# Mutating a minibinder against a DsrE family protein

The target was a DsrE family protein from an Archaeoglobi archaeon.

Target sequence: MEKKKTLTILLCRGPYASEYADIGVGIAKKAMEKGYDVRMFLYMDGVWVQHARQSPKVFPNVGKELEEAIKLGADVRACERCSSARGINEEDIIEGGKITSLYDFVQMLKESDRVLPILG

Starting binder sequence: SRVLEEAKRLFENGGSLSEVRSFLERTRDEFSSEDIEELMEYASEHGEEGAELVVQIVMVFSNSDAFRYFLKNR

Co-folded model of the target and the binder:
């Protein structure tokens, strides 16, 4: 009997003000290596993590790290209200990212075996 | 339970999500797994404001034994 666990990460911190966004994406990648189905919901300032035009000079590019996680199979979605409030629309996000309602987060929770909020 | 009904009352009476979160934080240890399950179901039925409440519940309870039990047995 095979059981593949689902991990949902609620990421609430933005890039480059702390390590929390990098940690969240790193956990997503590591959990997939361990056999989890990984879902990530970007909330509050976390919605910046999927912004397409990140160009850090001295930091690792967390947007590119997130793109890699999506390519590996992570399901990444961002809060519509949070994105809109910050001026982030569909044309502003990385390939494979999504902007959706909090109703989708509720459904993601119902389907999850583990939930990890990264609040700071 | 009393804390469950009070949480619902604060939400219904237009309490800000910050006020509701503060109440949940103060009374966290008084919530059983059944209370958390019922609050989640309640919140899920209240549209977009209810979905915001779901986020607050996760923020407050995600590392509690009651919430982990709820996830395993839903």

Every structure, gain, loss and tie described here was computed rather than measured.

1. The predicted effect of mutating the binder's Val58 to Ile was neutral. In helix 4, valine rested against the target's Phe105 and Leu109. Isoleucine, one carbon larger, kept those hydrophobic contacts and also reached the target's Pro117. The site apparently had room for the extra carbon but offered little reward for it, and the starting design remained the parent.

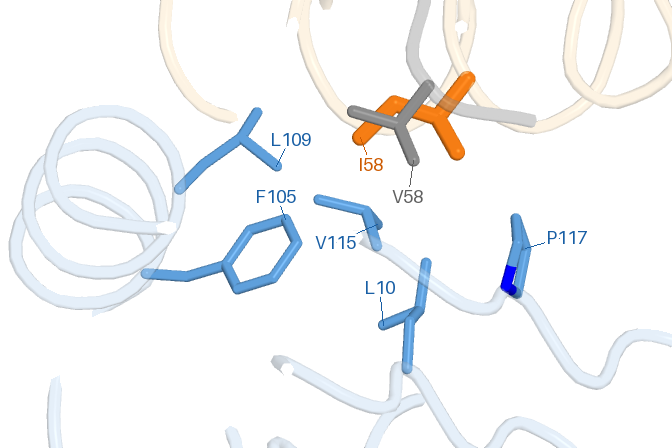
Val58 to Ile, with the old side chain in gray, the new one in orange, and the target's Leu10, Phe105, Leu109, Val115 and Pro117 in blue. Throughout, dashed lines are the polar contacts of just the one model drawn; the text goes by what most predictions agree on, which may be fewer bonds.

2. For the Met59 to Val variant, computed affinity stayed about level with the parent's. The long methionine in helix 4 touched the target's Tyr43 and Leu119, while the shorter valine reached only Leu119. The binder's Glu48 also lost its packing against the target's Arg81. These losses seemed to cost little, but the mutation was not kept.

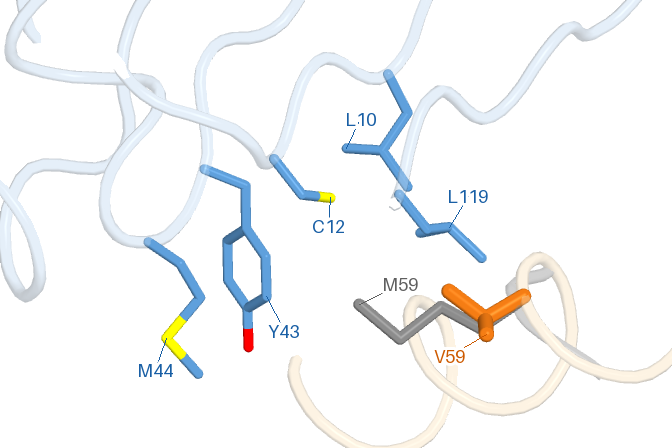
Met59 to Val, shown with the target's Leu10, Cys12, Tyr43, Met44 and Leu119.

3. Our model suggested that Arg68 to Asn enhanced recognition of the target. The arginine, in helix 5, had held its positive charge close to the target's Arg114, which is also positive. Asparagine is neutral and formed no lasting contact in this variant, so the gain probably came from relieving repulsion. This variant became the parent.

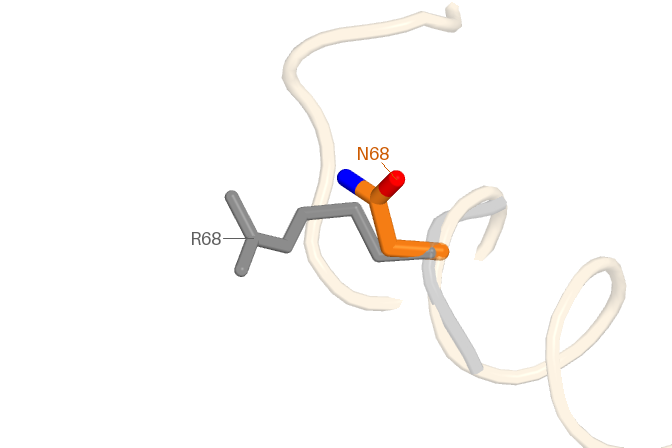
Arg68 to Asn, with no target residue near enough to be drawn.

4. With Val20 to Ile and Ser44 to Glu applied together, predicted binding was enhanced. Position 20, in helix 2, stayed off the interface with either residue. In helix 3, Ser44 had only grazed the target's Val106, whereas glutamate lay against it and formed a salt bridge with the target's Lys110. The binder's Phe67 also gained contact with the target's Val115. The glutamate offers the more visible explanation, but neither mutation was tested alone. Both were carried into the new parent.

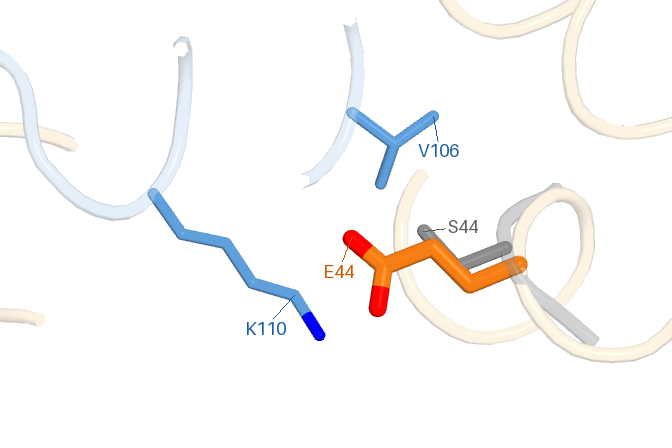
Ser44 to Glu beside the target's Val106 and Lys110.

5. Once Ala51 to Ile was in the sequence, modelled affinity was far lower. Alanine in helix 4 sat against the target's Leu102, and isoleucine extended to Tyr103 and Val106 as well. Elsewhere, the binder's Glu49 lost a salt bridge to the target's Arg81, and the binder's Phe67 left the target's Val115. A bulky, branched side chain may have wedged apart surfaces that fitted closely around alanine. The parent was retained.

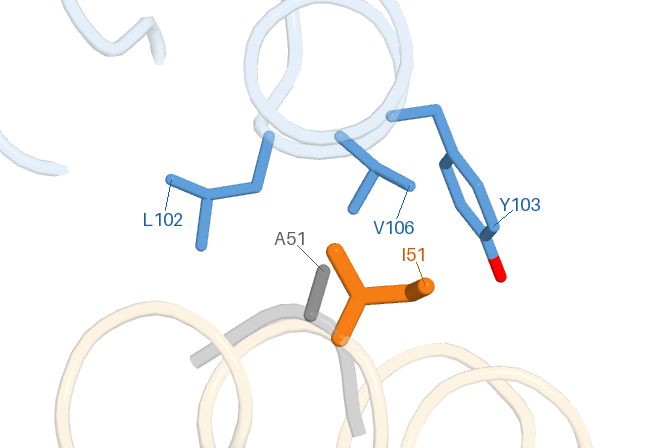
Ala51 to Ile among the target's Leu102, Tyr103 and Val106.

6. In silico, Glu49 to Arg did not appreciably alter affinity for the target. Reversing this charge in helix 4 removed the salt bridge to the target's Arg81, and the new arginine found no stable partner. The binder's Glu52 also lost its hydrogen bond to the target's Tyr43. The bridge may have been dispensable because the binder's Glu48 and Glu52 already paired with the same target arginine. The parent stayed as it was.

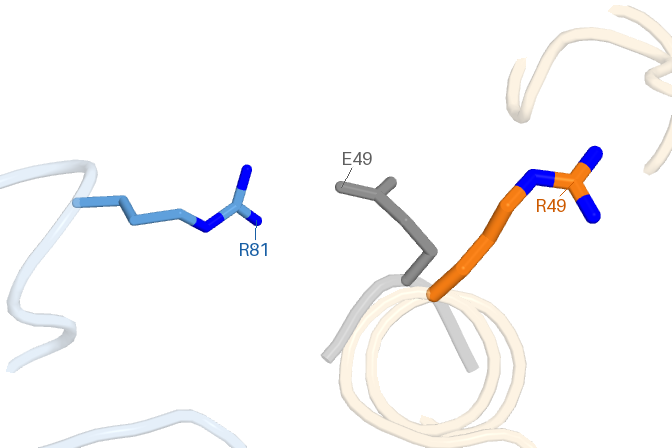
Glu49 to Arg, shown with the target's Arg81.

7. The computed effect of Gly47 to Tyr on binding was negative. This loop glycine had only brushed the target's Tyr103, and the new ring made fuller contact with it. However, the binder's neighboring Glu48 lost its packing and backbone hydrogen bond to that same tyrosine, and the binder's Glu49 lost its bridge to the target's Arg81. The new contact may have displaced better ones, or the loop may need glycine's flexibility. The mutation was dropped.

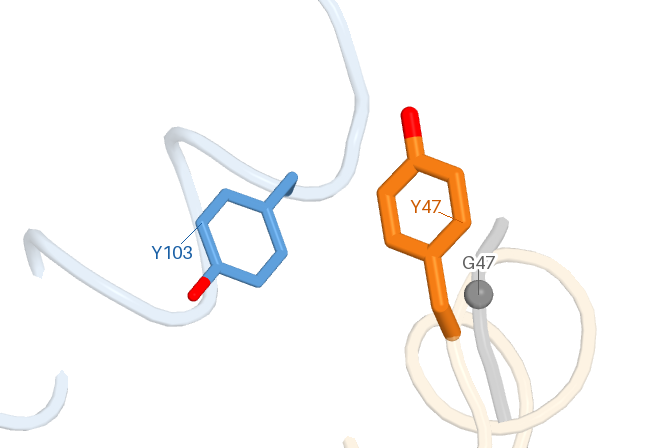
Gly47 to Tyr next to the target's Tyr103.

8. For the variant combining Glu44 to His and Glu48 to Asp, predicted affinity fell sharply relative to the parent. Histidine still touched the target's Val106 but gave up the salt bridge to Lys110. Aspartate, in helix 4, hydrogen-bonded to the target's Tyr103, yet lost glutamate's packing there and its hold on the target's Arg81. The bridge from the binder's Glu49 went too. Poorer charge pairing is a plausible cause, though the blame could not be divided between the mutations. Neither was kept.

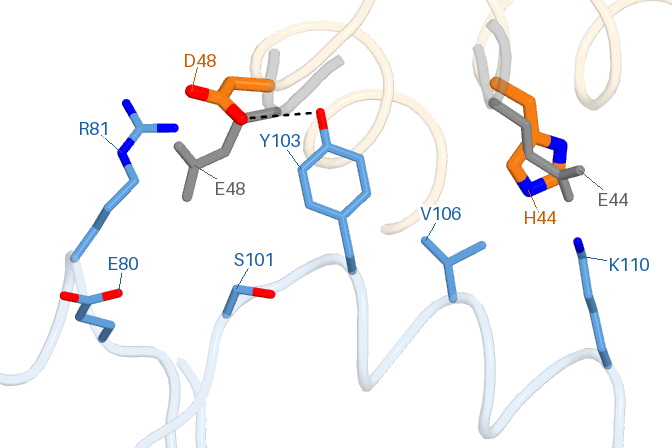
Glu48 to Asp and Glu44 to His, with the target's Glu80, Arg81, Ser101, Tyr103, Val106 and Lys110.

9. Our model suggested that Gly47 to Gln together with Glu48 to Asp hindered recognition of the target. Neither new side chain held a lasting contact, so the links from the binder's Glu48 to the target's Arg81 and Tyr103 disappeared, along with the bridge from the binder's Glu49. Aspartate has glutamate's charge but is one carbon shorter, which suggests that reach mattered here. Losing the loop glycine could also have contributed. The parent was unchanged.

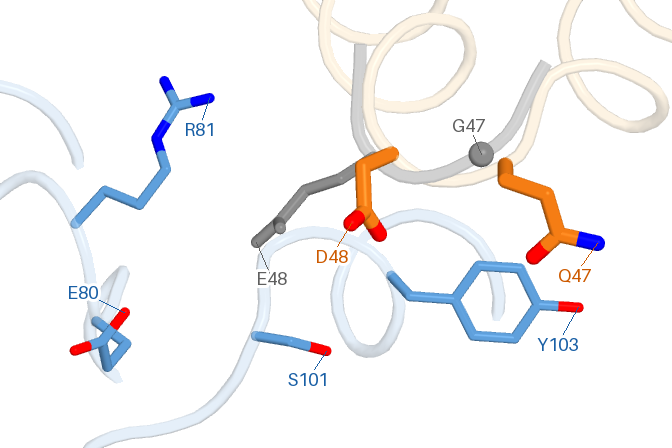
Glu48 to Asp and Gly47 to Gln, with the target's Glu80, Arg81, Ser101 and Tyr103.

10. With Glu48 to Leu and Leu71 to Arg applied, binding was predicted to be greatly reduced. Leucine at position 48 kept the backbone hydrogen bond to the target's Tyr103 and still leaned on Arg81, but it had no charge for a salt bridge. In helix 5, Leu71 had lightly touched the target's Leu109, Ser112 and Asp113. Arginine settled against the latter two and hydrogen-bonded to the Asp113 backbone. Those additions apparently could not offset the loss of an acid at one site, a hydrophobic side chain at the other, or both. The pair was discarded.

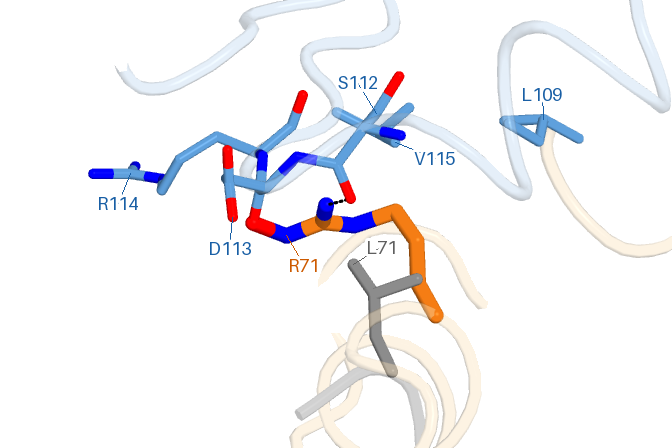
Leu71 to Arg, with the target's Leu109, Ser112, Asp113, Arg114 and Val115.

11. Once Ser62 to Gly was in the sequence, predicted affinity was much higher. Serine in helix 4 had pressed against the target's Pro117, while glycine only skimmed Pro117 and Val115. Other parts of the helix gained: the binder's Val54, Val55 and Val58 picked up the target's Phe105, Leu102 and Leu10, respectively. Removing the side chain probably let the helix settle closer to the hydrophobic surface, outweighing the lost salt bridge between the binder's Glu44 and the target's Lys110. This variant became the parent.

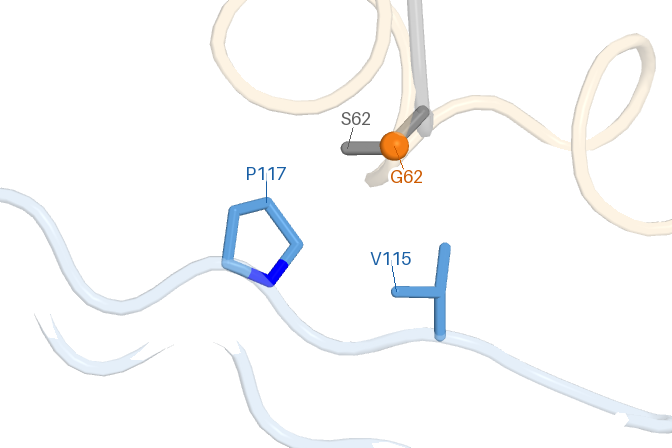
Ser62 to Gly beside the target's Val115 and Pro117.

12. In silico, Leu71 to Phe lowered affinity for the target. In the new parent, this leucine lay against the target's Leu109, Arg114 and Val115, and phenylalanine added Ser112 and Asp113. Although contacts also appeared elsewhere, the binder's Val54 and Val55 lost the ones they had just gained, and its Asn68 lost a hydrogen bond to the backbone of the target's Val115. The larger ring may have shifted the binder out of its close fit. Leucine was retained.

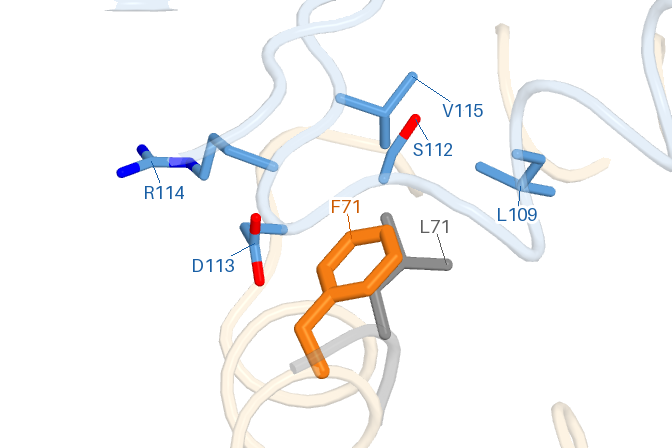
Leu71 to Phe, with the target's Leu109, Ser112, Asp113, Arg114 and Val115.

13. The modelled effect of Phe11 to His plus Leu71 to Phe on binding was strongly negative. Position 11, in helix 1, had no lasting target contact before or after, and the binder's Phe71 now reached only the target's Leu109. The binder's Val54 and Arg74 also parted from the target's Phe105 and Lys110, respectively. Since the drop exceeded that for Leu71 to Phe alone, the more polar histidine may have disturbed the binder's own fold. Neither mutation went forward.

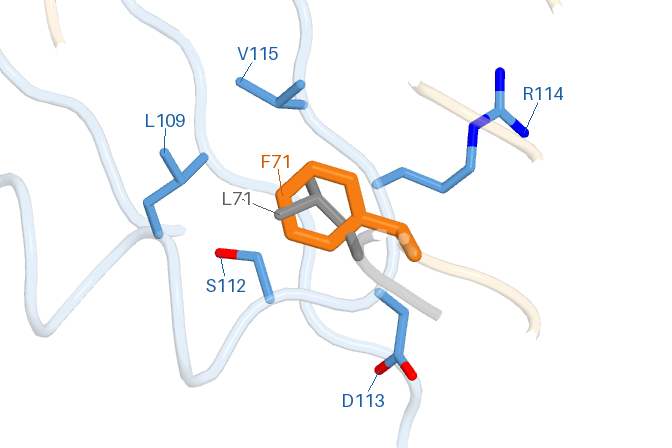
Leu71 to Phe in this variant, alongside the target's Leu109, Ser112, Asp113, Arg114 and Val115.

14. For the variant with Asn63 to Thr and Leu71 to Phe, computed affinity fell far below the parent's. Loop position 63 touched the target's Pro117 with either side chain. Phenylalanine gained the target's Ser112 and Asp113 but lost Val115, whose backbone also lost its hydrogen bond from the binder's Asn68. Branched threonine might have suited the loop less well, although the contacts did not clearly explain the extra penalty. The parent stood.

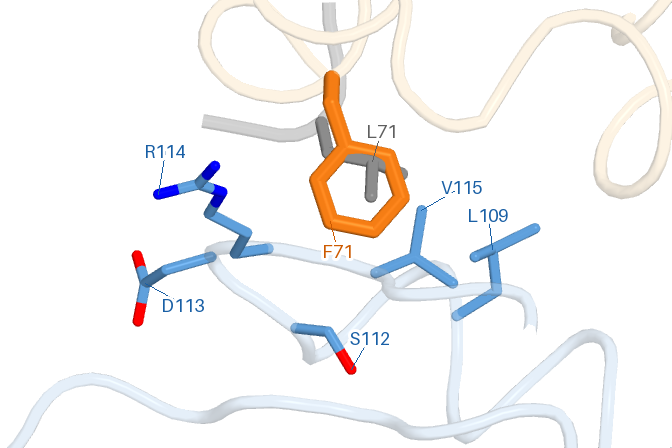
Leu71 to Phe, drawn with the target's Leu109, Ser112, Asp113, Arg114 and Val115.

15. Our model suggested that Glu44 to Asp hindered recognition of the target. The parent's glutamate lay against the target's Val106, and the shorter aspartate traded that contact for a salt bridge with Lys110. The hydrogen bond from the binder's Asn68 to the target's Val115 was lost too. This suggests that glutamate was useful for its carbon chain, which charge pairing alone could not replace. Glutamate stayed.

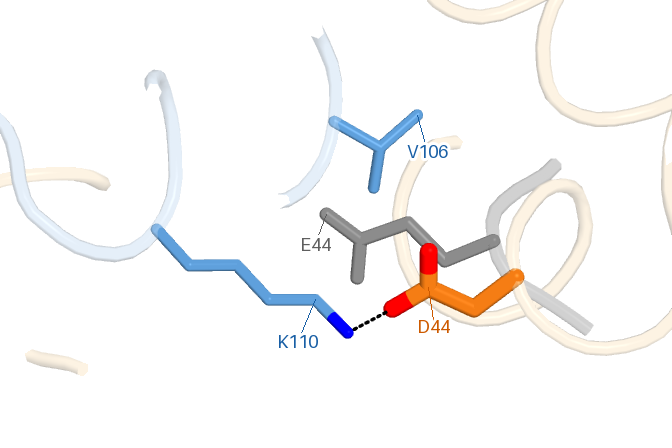
Glu44 to Asp beside the target's Val106 and Lys110.

16. With Phe67 to Met and Leu71 to Phe applied, expected binding was sharply reduced. Both sit in helix 5. The ring at position 67 had rested on the target's Val115, which methionine scarcely reached, while the new ring at position 71 kept the target's Leu109 and Val115 but lost Arg114. The result was worse than for Leu71 to Phe alone, hinting that flexible methionine was a poor substitute for the ring, at least in this pairing. Both mutations were set aside.

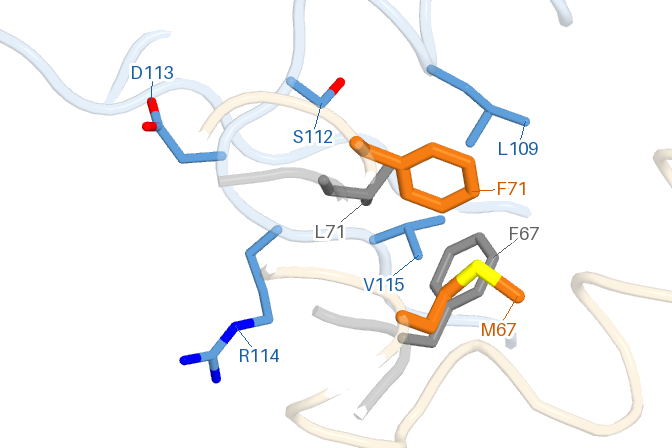
Leu71 to Phe and Phe67 to Met, with the target's Leu109, Ser112, Asp113, Arg114 and Val115.

17. Once Phe31 to Trp was in the sequence, predicted affinity was lower. Neither ring at this loop position engaged the target. Elsewhere, the binder's Val55 lost contact with the target's Leu102, while the binder's Arg74 gained a hydrogen bond to the backbone of the target's Lys110. The contacts offered no direct explanation, and the mutation was not kept.

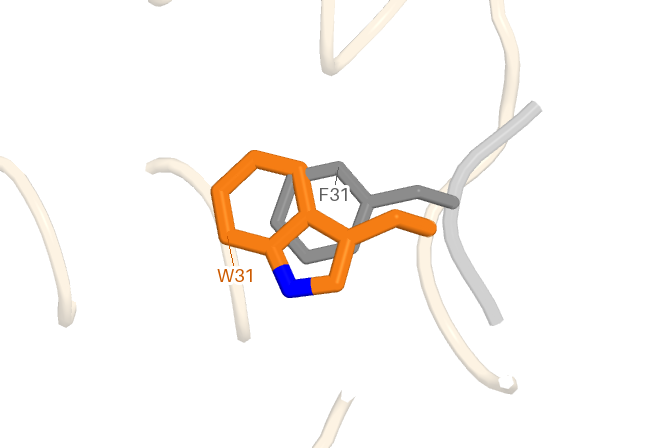
Phe31 to Trp, with no target residue close enough to appear.

The best design overall was variant 11, which carried Val20 to Ile, Ser44 to Glu, Ser62 to Gly and Arg68 to Asn. It was predicted to bind far better than the starting design, and its interface was modelled with confidence.

Final binder sequence: SRVLEEAKRLFENGGSLSEIRSFLERTRDEFSSEDIEELMEYAEEHGEEGAELVVQIVMVFGNSDAFNYFLKNR

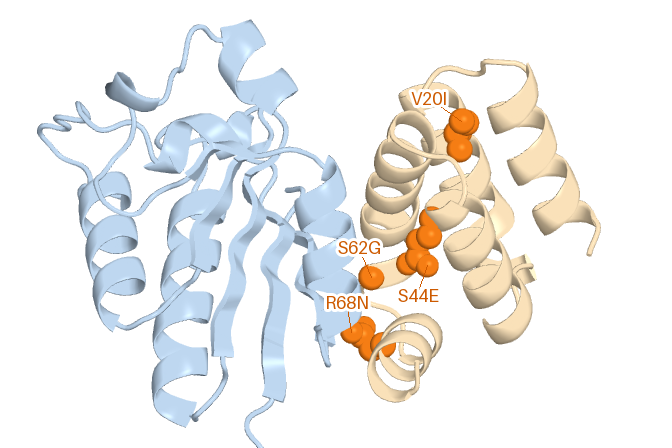
The whole final complex, with the target in pale blue, the binder in pale orange and the side chains that differ from the start as orange spheres.

For this target, the predictions favor a closely seated hydrophobic helix. The binder's Ala51, Val54, Val55, Val58 and Met59 covered a surface that included the target's Leu10, Tyr43, Leu102, Phe105, Val106, Leu109 and Leu119. Modest hydrophobic swaps were tolerated at binder positions 58 and 59, but the smaller residue was strongly preferred at 51 (alanine) and 62 (glycine).

Around that core, the predictions favor long acidic side chains on the binder: Glu48 and Glu52 facing the target's Arg81, and Glu44 lying against the target's Val106. In helix 5, they favor Phe67 and Leu71 against the target's Val115, with a neutral residue such as asparagine at position 68. They argue against placing a positive charge beside the target's Arg114, shortening the binder's Glu44 or Glu48, replacing its Gly47, or adding bulk at its positions 31, 51 and 71. A larger side chain often touched more of the target without improving predicted binding, so each new contact is best weighed against those lost elsewhere.